# Shaping a minibinder against rhodocetin subunit gamma

Our target was snaclec rhodocetin subunit gamma: FNCLPGWSAYDQHCYQAFNEPKTWDEAERFCTEQAKRGHLVSIGSDGEADFVAQLVTNNIKRPELYVWIGLRDRRKEQQCSSEWSMSASIIYVNWNTGESQMCQGLARWTGFRKWDYSDCQAKNPFVCKFPSEC

We began with this minibinder: GNYAPLTNEQLKATSKAFKKYGLRLVEVEEDMITVEAEKTKEGKKQERKFKKALRKKFPNVDFKRDKDGNLDVRFKKQQ

Predicted complex (target, then binder):
């Protein structure tokens, strides 16, 4: 399988980290424009998490606390995330007005290995992913 | 100032604190995190709690206001 120049391959997908900070929506749009079926990165395994953490560590030179990933939680209007399906947990039920959109990023203090939430309007570096096609 | 780059412990604790007390992240630099408290009586109260929590954990924390009234958080170099 082949990736575009500047993109890194892992498990039949192509990834690139981008230093220019963007809001979550700006970053997602940017990723969709880079390649067919491009999106902010989704992470479905420990191996993929380690790969992305290494990619970010090697390529992001920005001080921001988070690097955007393709997970978004719209608490009042969407019931689409596993965190939202676990809303019986009291951890997520009462902070802010609920119109605050919570987006997920790789947290710098975890070596970019674990996720944490941040305001979707914050500008952060980000990682794009698209499937590698033959 | 004489400020050090933020350590992972400082980053984690500051992030946990501003989320706990409802402050908004405004800006991050190598040696600084800027946060904004709601411009209300309650927001000012939460900002005081935020500052108190960080001072207790990191005696070398330094707080300054920027021109917009936001709170700059830095940590003095340890001797």
């Amino acid at each position: 399988f082949n990736c575009l120049p500047g993109w890194s391959a892992y498990d039949q997908h192509c990834y690139q980290a981008f230093n220019e900070p963007k809001t979550w929506d700006e970053a997602e749009r940017f990723c969709t424009e880079q390649a067919k079926r491009g999106h902010l990165v989704s992470i479905g395994s420990d191996g993929e998490a380690d790969f992305v953490a290494q990619l970010v560590t090697n390529n992001i030179k920005r001080p921001e606390l988070y690097v955007w990933i393709g997970l978004r939680d719209r608490r009042k209007e969407q019931q689409c995330s596993s965190e939202w399906s676990m809303s019986a947990s009291i951890i997520y039920v009462n902070w802010n007005t609920g119109e605050s959109q919570m987006c997920q990023g790789l947290a710098r203090w975890t070596g970019f290995r674990k996720w944490d939430y941040s305001d979707c309007q914050a500008k952060n570096p980000f990682v794009c992913k698209f499937p590698s096609e033959c | 100032g004489n400020y050090a780059p933020l350590t992972n412990e400082q980053l984690k604790a500051t992030s946990k604190a501003f989320k706990k007390y409802g402050l908004r992240l405004v800006e991050v630099e190598e040696d600084m995190i800027t946060v904004e408290a709601e411009k209300t009586k309650e927001g000012k109260k939460q900002e005081r709690k935020f500052k108190k929590a960080l001072r207790k954990k990191f005696p070398n924390v330094d707080f300054k206001r920027d021109k917009d009234g936001n709170l700059d958080v830095r940590f003095k170099k340890q001797q």

Every structure and binding change here came from computation, and none was measured.

## The first helix

Round one made L11M+K12E in the binder's first helix. The starting design had no reliable placement, so its contacts were unknown. Per the model, binding moved sharply upward, and this became the reference, our best design so far. Met11 lay against target Leu65, Arg108 and Trp109, and Glu12 against Trp109. Flexible methionine plausibly suited that largely greasy patch, though either substitution could have been responsible.

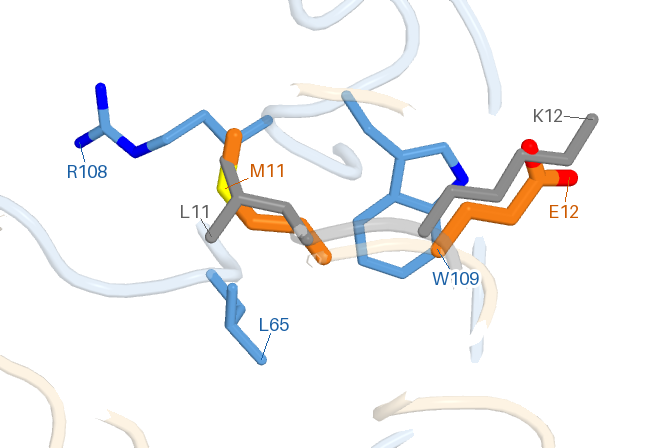
L11M+K12E beside target Leu65, Arg108 and Trp109, with old side chains gray, new ones orange and target residues blue. Only one of the repeated predictions is pictured each time, with dashes for its possible hydrogen bonds; the description keeps to bonds found in a majority of the models.

Next came F18Y, at a helix residue resting on target Leu65. In this variant, the predicted interaction was strengthened, and it became the reference. Tyr18 only grazed target Tyr66 and Ser118; perhaps its hydroxyl suited those more polar neighbors.

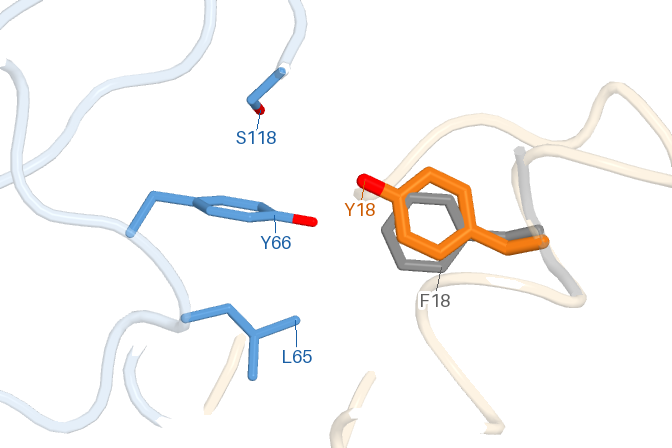
F18Y with target Leu65, Tyr66 and Ser118.

Round three combined L6P+T14I+S15A, in a loop and the helix. Only Ser15 had steady contacts, hydrogen-bonding to target Tyr66 and touching Trp109. What this did, basically, was boost predicted binding, so all three were kept. Ala15 still touched Trp109, and binder Arg24 gained contact with target Trp95. Alanine may have steadied the helix, but its effect wasn't isolated.

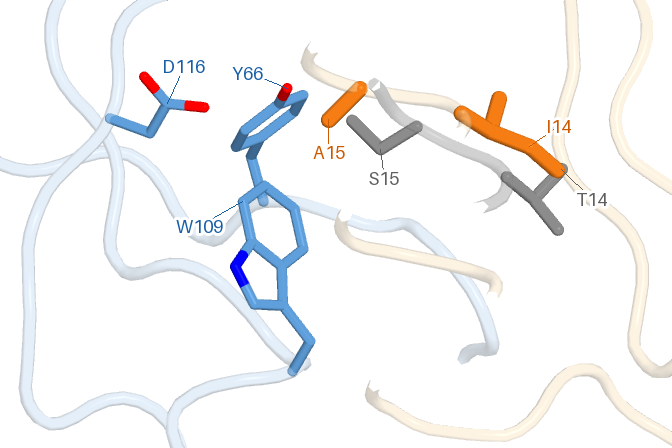
T14I+S15A with target Tyr66, Trp109 and Asp116.

## The strands and loops beside the helix

Round four, E9K+E29D+E36K, spanned the helix and two strands, where only Glu29 brushed the target, at Pro63. The model suggested about equal potency, and the reference stayed. Asp29 still brushed Pro63, although the binder shifted and its Arg24 left target Trp95. These glutamates probably contributed little.

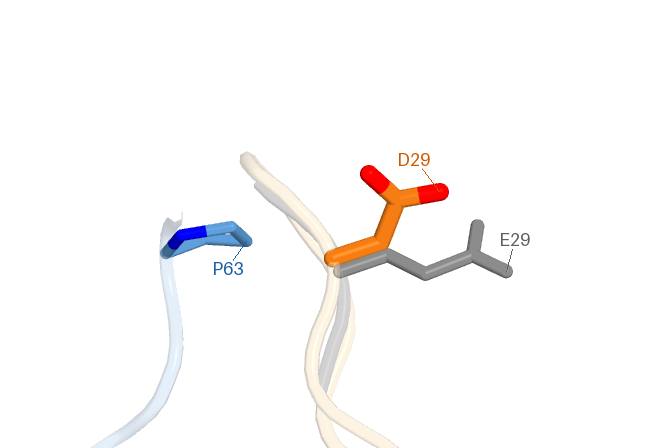
E29D beside target Pro63.

Round five tried E12F+A15M+Y18W+E30Y. In the reference, Glu12 and Ala15 touched target Trp109, Tyr18 now hydrogen-bonded to target Tyr66, and loop residue Glu30 grazed target Pro63. Modelled binding moved steeply downward, and the set was dropped. No reliable placement emerged; three larger side chains may have crowded the helix face.

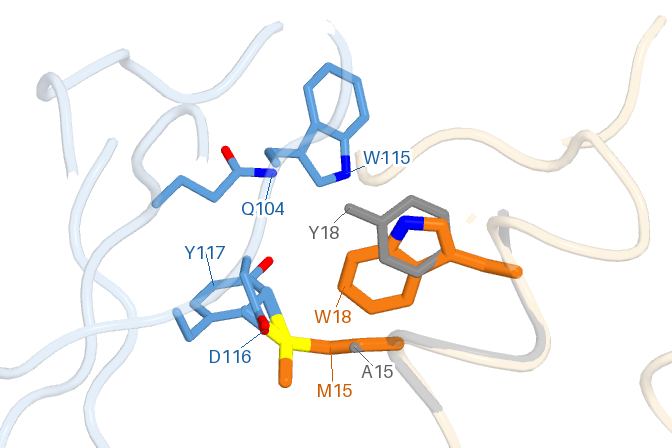
A15M+Y18W near target Gln104, Trp115, Asp116 and Tyr117, with the old binder overlaid on the new pose.

Round six brought G22K+R24K+L25A+E38D. From the loops, Gly22 made a backbone hydrogen bond to target Trp95, which Glu38 also touched. On the first strand, Arg24 met Trp95 and formed a salt bridge with target Asp119, while Leu25 covered target Leu65 and Tyr66. In this variant, the predicted interaction was greatly weakened, and the reference stood. The binder shifted, its Tyr18 lost its hydrogen bond, and of the four only Lys24 held a contact, the salt bridge. Trimming Leu25 plausibly cost hydrophobic packing.

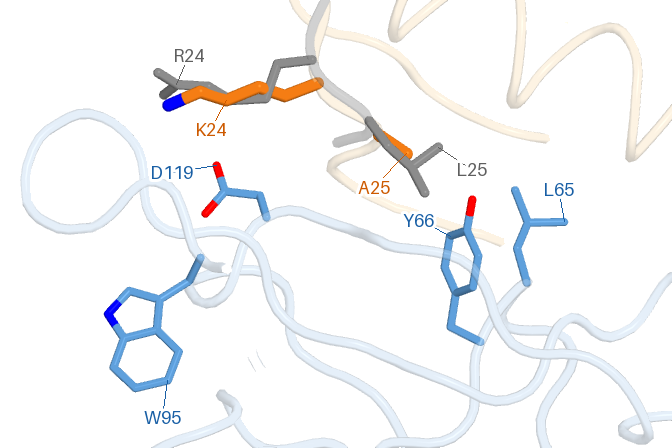
R24K+L25A with target Leu65, Tyr66, Trp95 and Asp119.

Round seven was Y18F+G22K+V28T+A53E. Tyr18 and Gly22 had their hydrogen bonds, strand residue Val28 lay on target Pro63, Glu64 and Leu65, and Ala53, in the second helix, had no steady partner. What this did, basically, was leave predicted binding, and the reference, as they were. In a shifted pose, both bonds vanished, Thr28 lost target Leu65, and binder Arg24 lost its partners. The contacts didn't explain this tolerance.

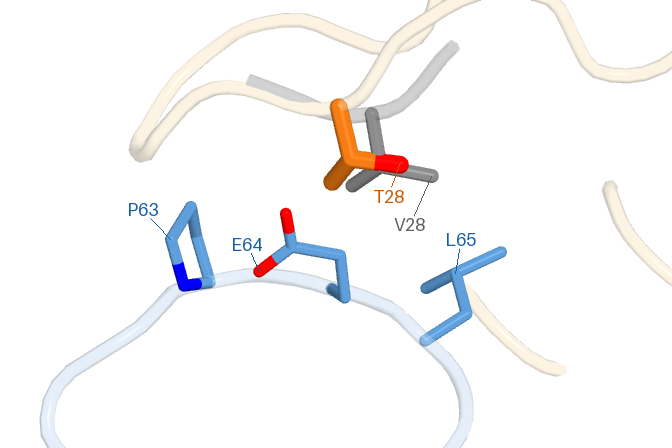
V28T against target Pro63, Glu64 and Leu65.

Round eight, Y18W+G22F, replaced those same hydrogen-bonding residues. By prediction, it rendered the binder far less potent, and it was discarded. Trp18 lay on target Leu65 and Tyr66, and Phe22 grazed target Trp95. Binder Leu25 lost its packing, and binder Lys19 lost its bond to Tyr66 while reaching target Gln101. Perhaps the bulky indole displaced its neighbors.

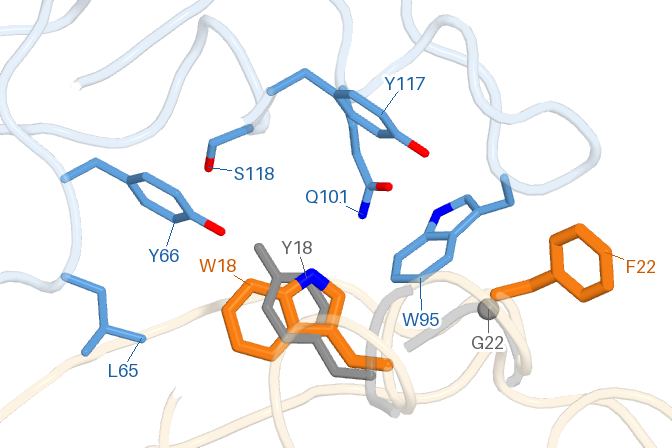
Y18W+G22F with target Leu65, Tyr66, Trp95 and Gln101.

Round nine made the strand substitutions E29D+D62E+R65K, where only Glu29 reached the target, skimming Pro63. Per the model, binding moved neither up nor down appreciably, and the reference remained. Asp29 skimmed Pro63 too, with some contacts rearranged elsewhere. Preserving charge at peripheral positions probably disturbed little.

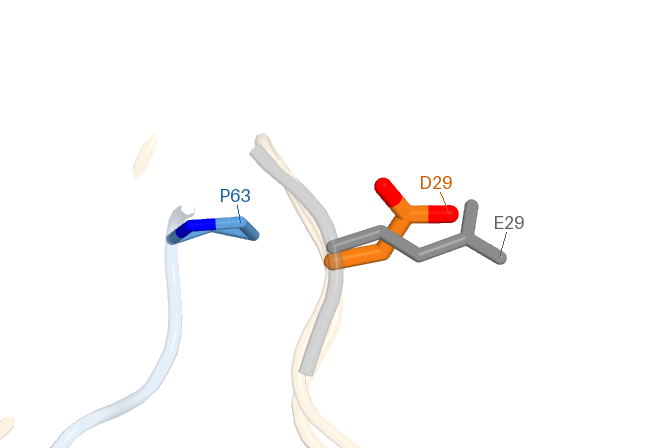
E29D near target Pro63.

Round ten tested N8A+A15V+R24V+I33M. Helix residues Asn8 and Ala15 touched target Trp109, Arg24 held target Trp95 and Asp119, and strand residue Ile33 met target Leu65. Here the computed interaction was much weakened, and nothing was kept. Val24 lost both partners, while the other three retained theirs. The binder shifted, and its Tyr18 and Lys19 stopped bonding to target Tyr66. Valine, a poorer helix former than alanine, may have unsettled position 15.

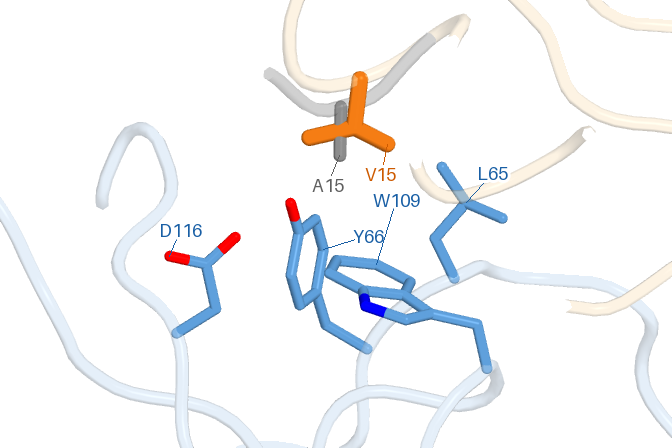
A15V among target Leu65, Tyr66, Trp109 and Asp116.

Round eleven, G22V+L25M, changed the glycine bonded to target Trp95 and the leucine on target Leu65 and Tyr66. What it did was reduce predicted binding, so the reference held. Met25 kept both partners, while Val22 moved onto target Met86, Ile91 and Val93. Binder Lys19 and Lys20 also reached Ile91, but binder Tyr18 lost its hydrogen bond. The new patch apparently didn't repay the disruption.

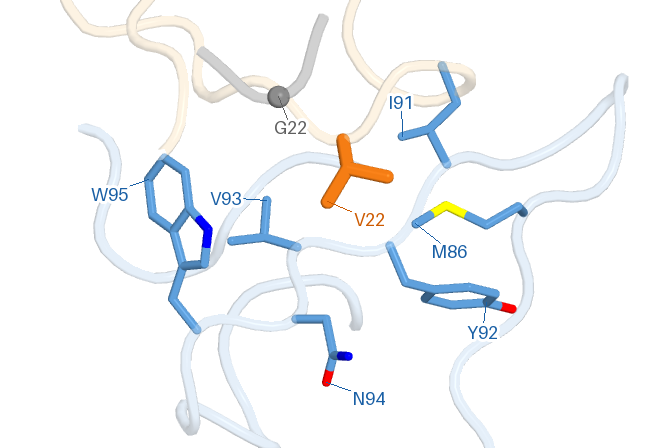
G22V with target Met86, Ile91, Val93 and Trp95.

Round twelve combined E12L+G22W+R24K+E29Y, at residues touching target Trp109, Trp95, Asp119 and, faintly, Pro63. The model suggested a far less potent binder, which was set aside. Without a reliable placement, we could only suspect that tryptophan fitted poorly in glycine's loop.

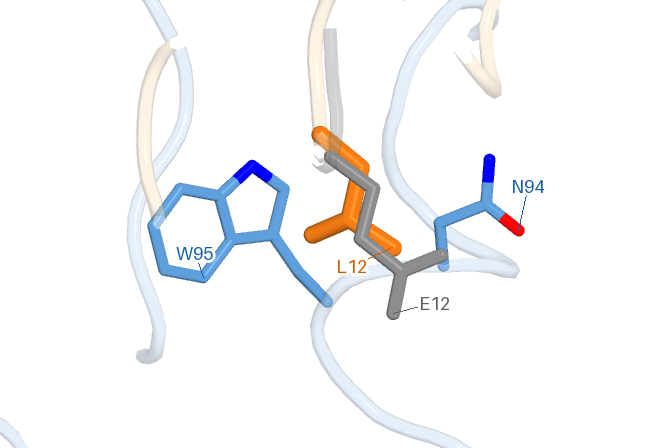
E12L near target Asn94 and Trp95, with the old binder overlaid on the new pose.

Round thirteen made R24K+E29D+F63M+D72S, all on strands. Arg24 held target Trp95 and Asp119, Glu29 brushed target Pro63, and the others lacked steady contacts. Per the model, binding edged slightly upward, giving a new reference. Lys24 kept Trp95 without the salt bridge, and Asp29 still brushed Pro63. Nothing in these contacts explained the gain.

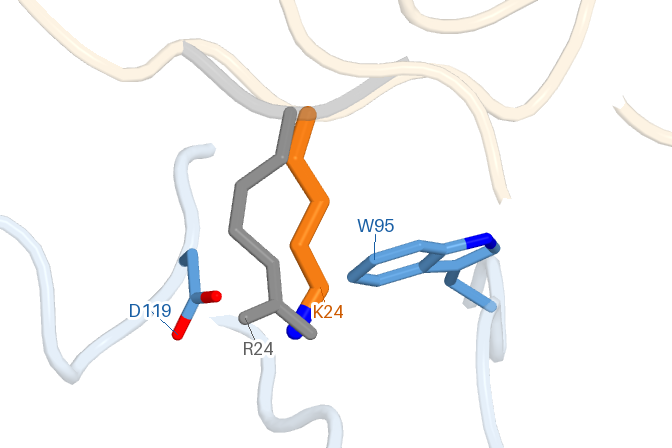
R24K with target Trp95 and Asp119.

## Around the target's Trp109 and Trp95

Round fourteen made only N8D, at a helix residue against target Trp109. In this variant, the predicted interaction was about preserved, and the reference kept Asn8. Asp8 made the same contact, presumably because the two side chains are so similar in shape.

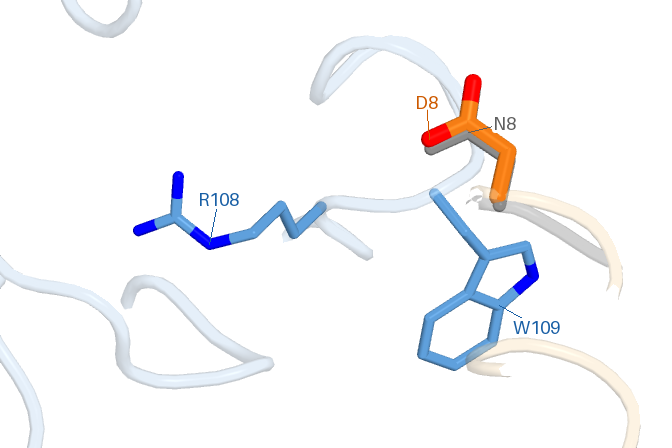
N8D beside target Arg108 and Trp109.

Round fifteen tried M11Y+Y18I+E38K. Met11 lay on target Leu65, Arg108 and Trp109, Tyr18 bonded to target Tyr66, and Glu38 touched target Trp95. What this did, basically, was cut predicted binding severely, and it was dropped. Tyr11 kept its partners, but Ile18 and Lys38 had none, and in the shifted binder Lys19 lost its bond, and Leu25 its packing, to Tyr66. Releasing that tyrosine may have been costly.

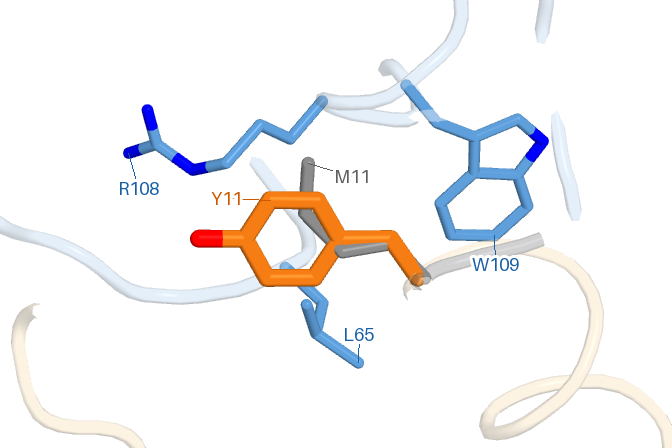
M11Y against target Leu65, Arg108 and Trp109.

Round sixteen was G22K+D29E. By now Gly22 only grazed target Trp95, as Asp29 did target Pro63. The model suggested roughly equal potency, leaving the reference unchanged. Lys22 skimmed target Asn94, Trp95 and Asn96, Glu29 stayed by Pro63, and binder Lys16 and Lys19 reached target Ile91. Flexible lysine could probably turn toward solvent.

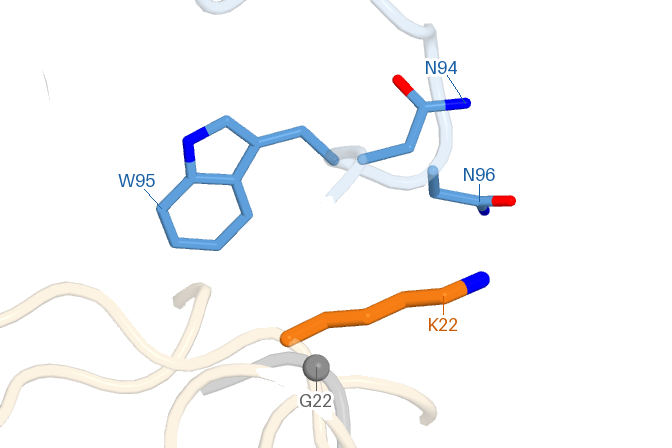
G22K near target Asn94, Trp95 and Asn96.

## The whole interface

The best design came from round thirteen and was predicted, with a confidently modelled interface, to bind far better than the start. It carried L6P+L11M+K12E+T14I+S15A+F18Y+R24K+E29D+F63M+D72S.

Its sequence was: GNYAPPTNEQMEAIAKAYKKYGLKLVEVDEDMITVEAEKTKEGKKQERKFKKALRKKFPNVDMKRDKDGNLSVRFKKQQ

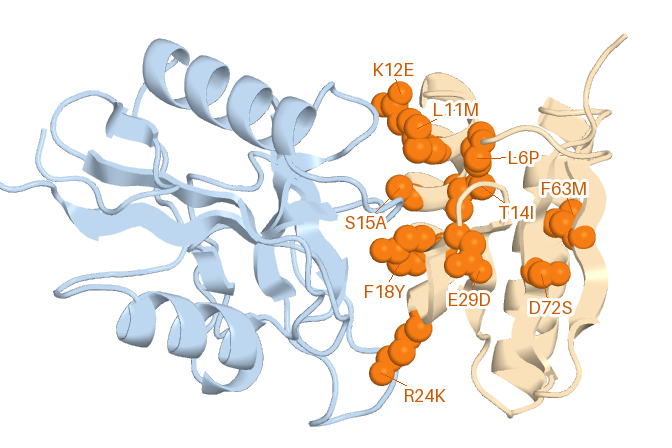
The final complex, with the target pale blue, the binder pale orange and side chains that differ from the start as orange spheres.

So what did the predictions favor? First, a helix fitted against target Trp109, with flexible Met11, Glu12, small Ala15, and asparagine or aspartate at position 8. Second, hydrogen bonds to target Tyr66 from binder Tyr18 and Lys19. That lysine, never substituted, also engaged target Asp116 and Tyr117. Tyrosine beat phenylalanine at 18 when compared alone, though phenylalanine was tolerated in one combination. Third, hydrophobic Leu25 and Val28 on the target's Pro63 to Tyr66 stretch, with the binder's long, charged Lys24, Glu36 and Glu38 around target Trp95. The salt bridge to target Asp119 appeared dispensable.

The predictions disfavored designs with larger residues at binder position 15, hydrophobic ones at 12 or 22, tryptophan or isoleucine at 18, or a replacement for Leu25. All of those came in combinations, so each individual warning remains an inference.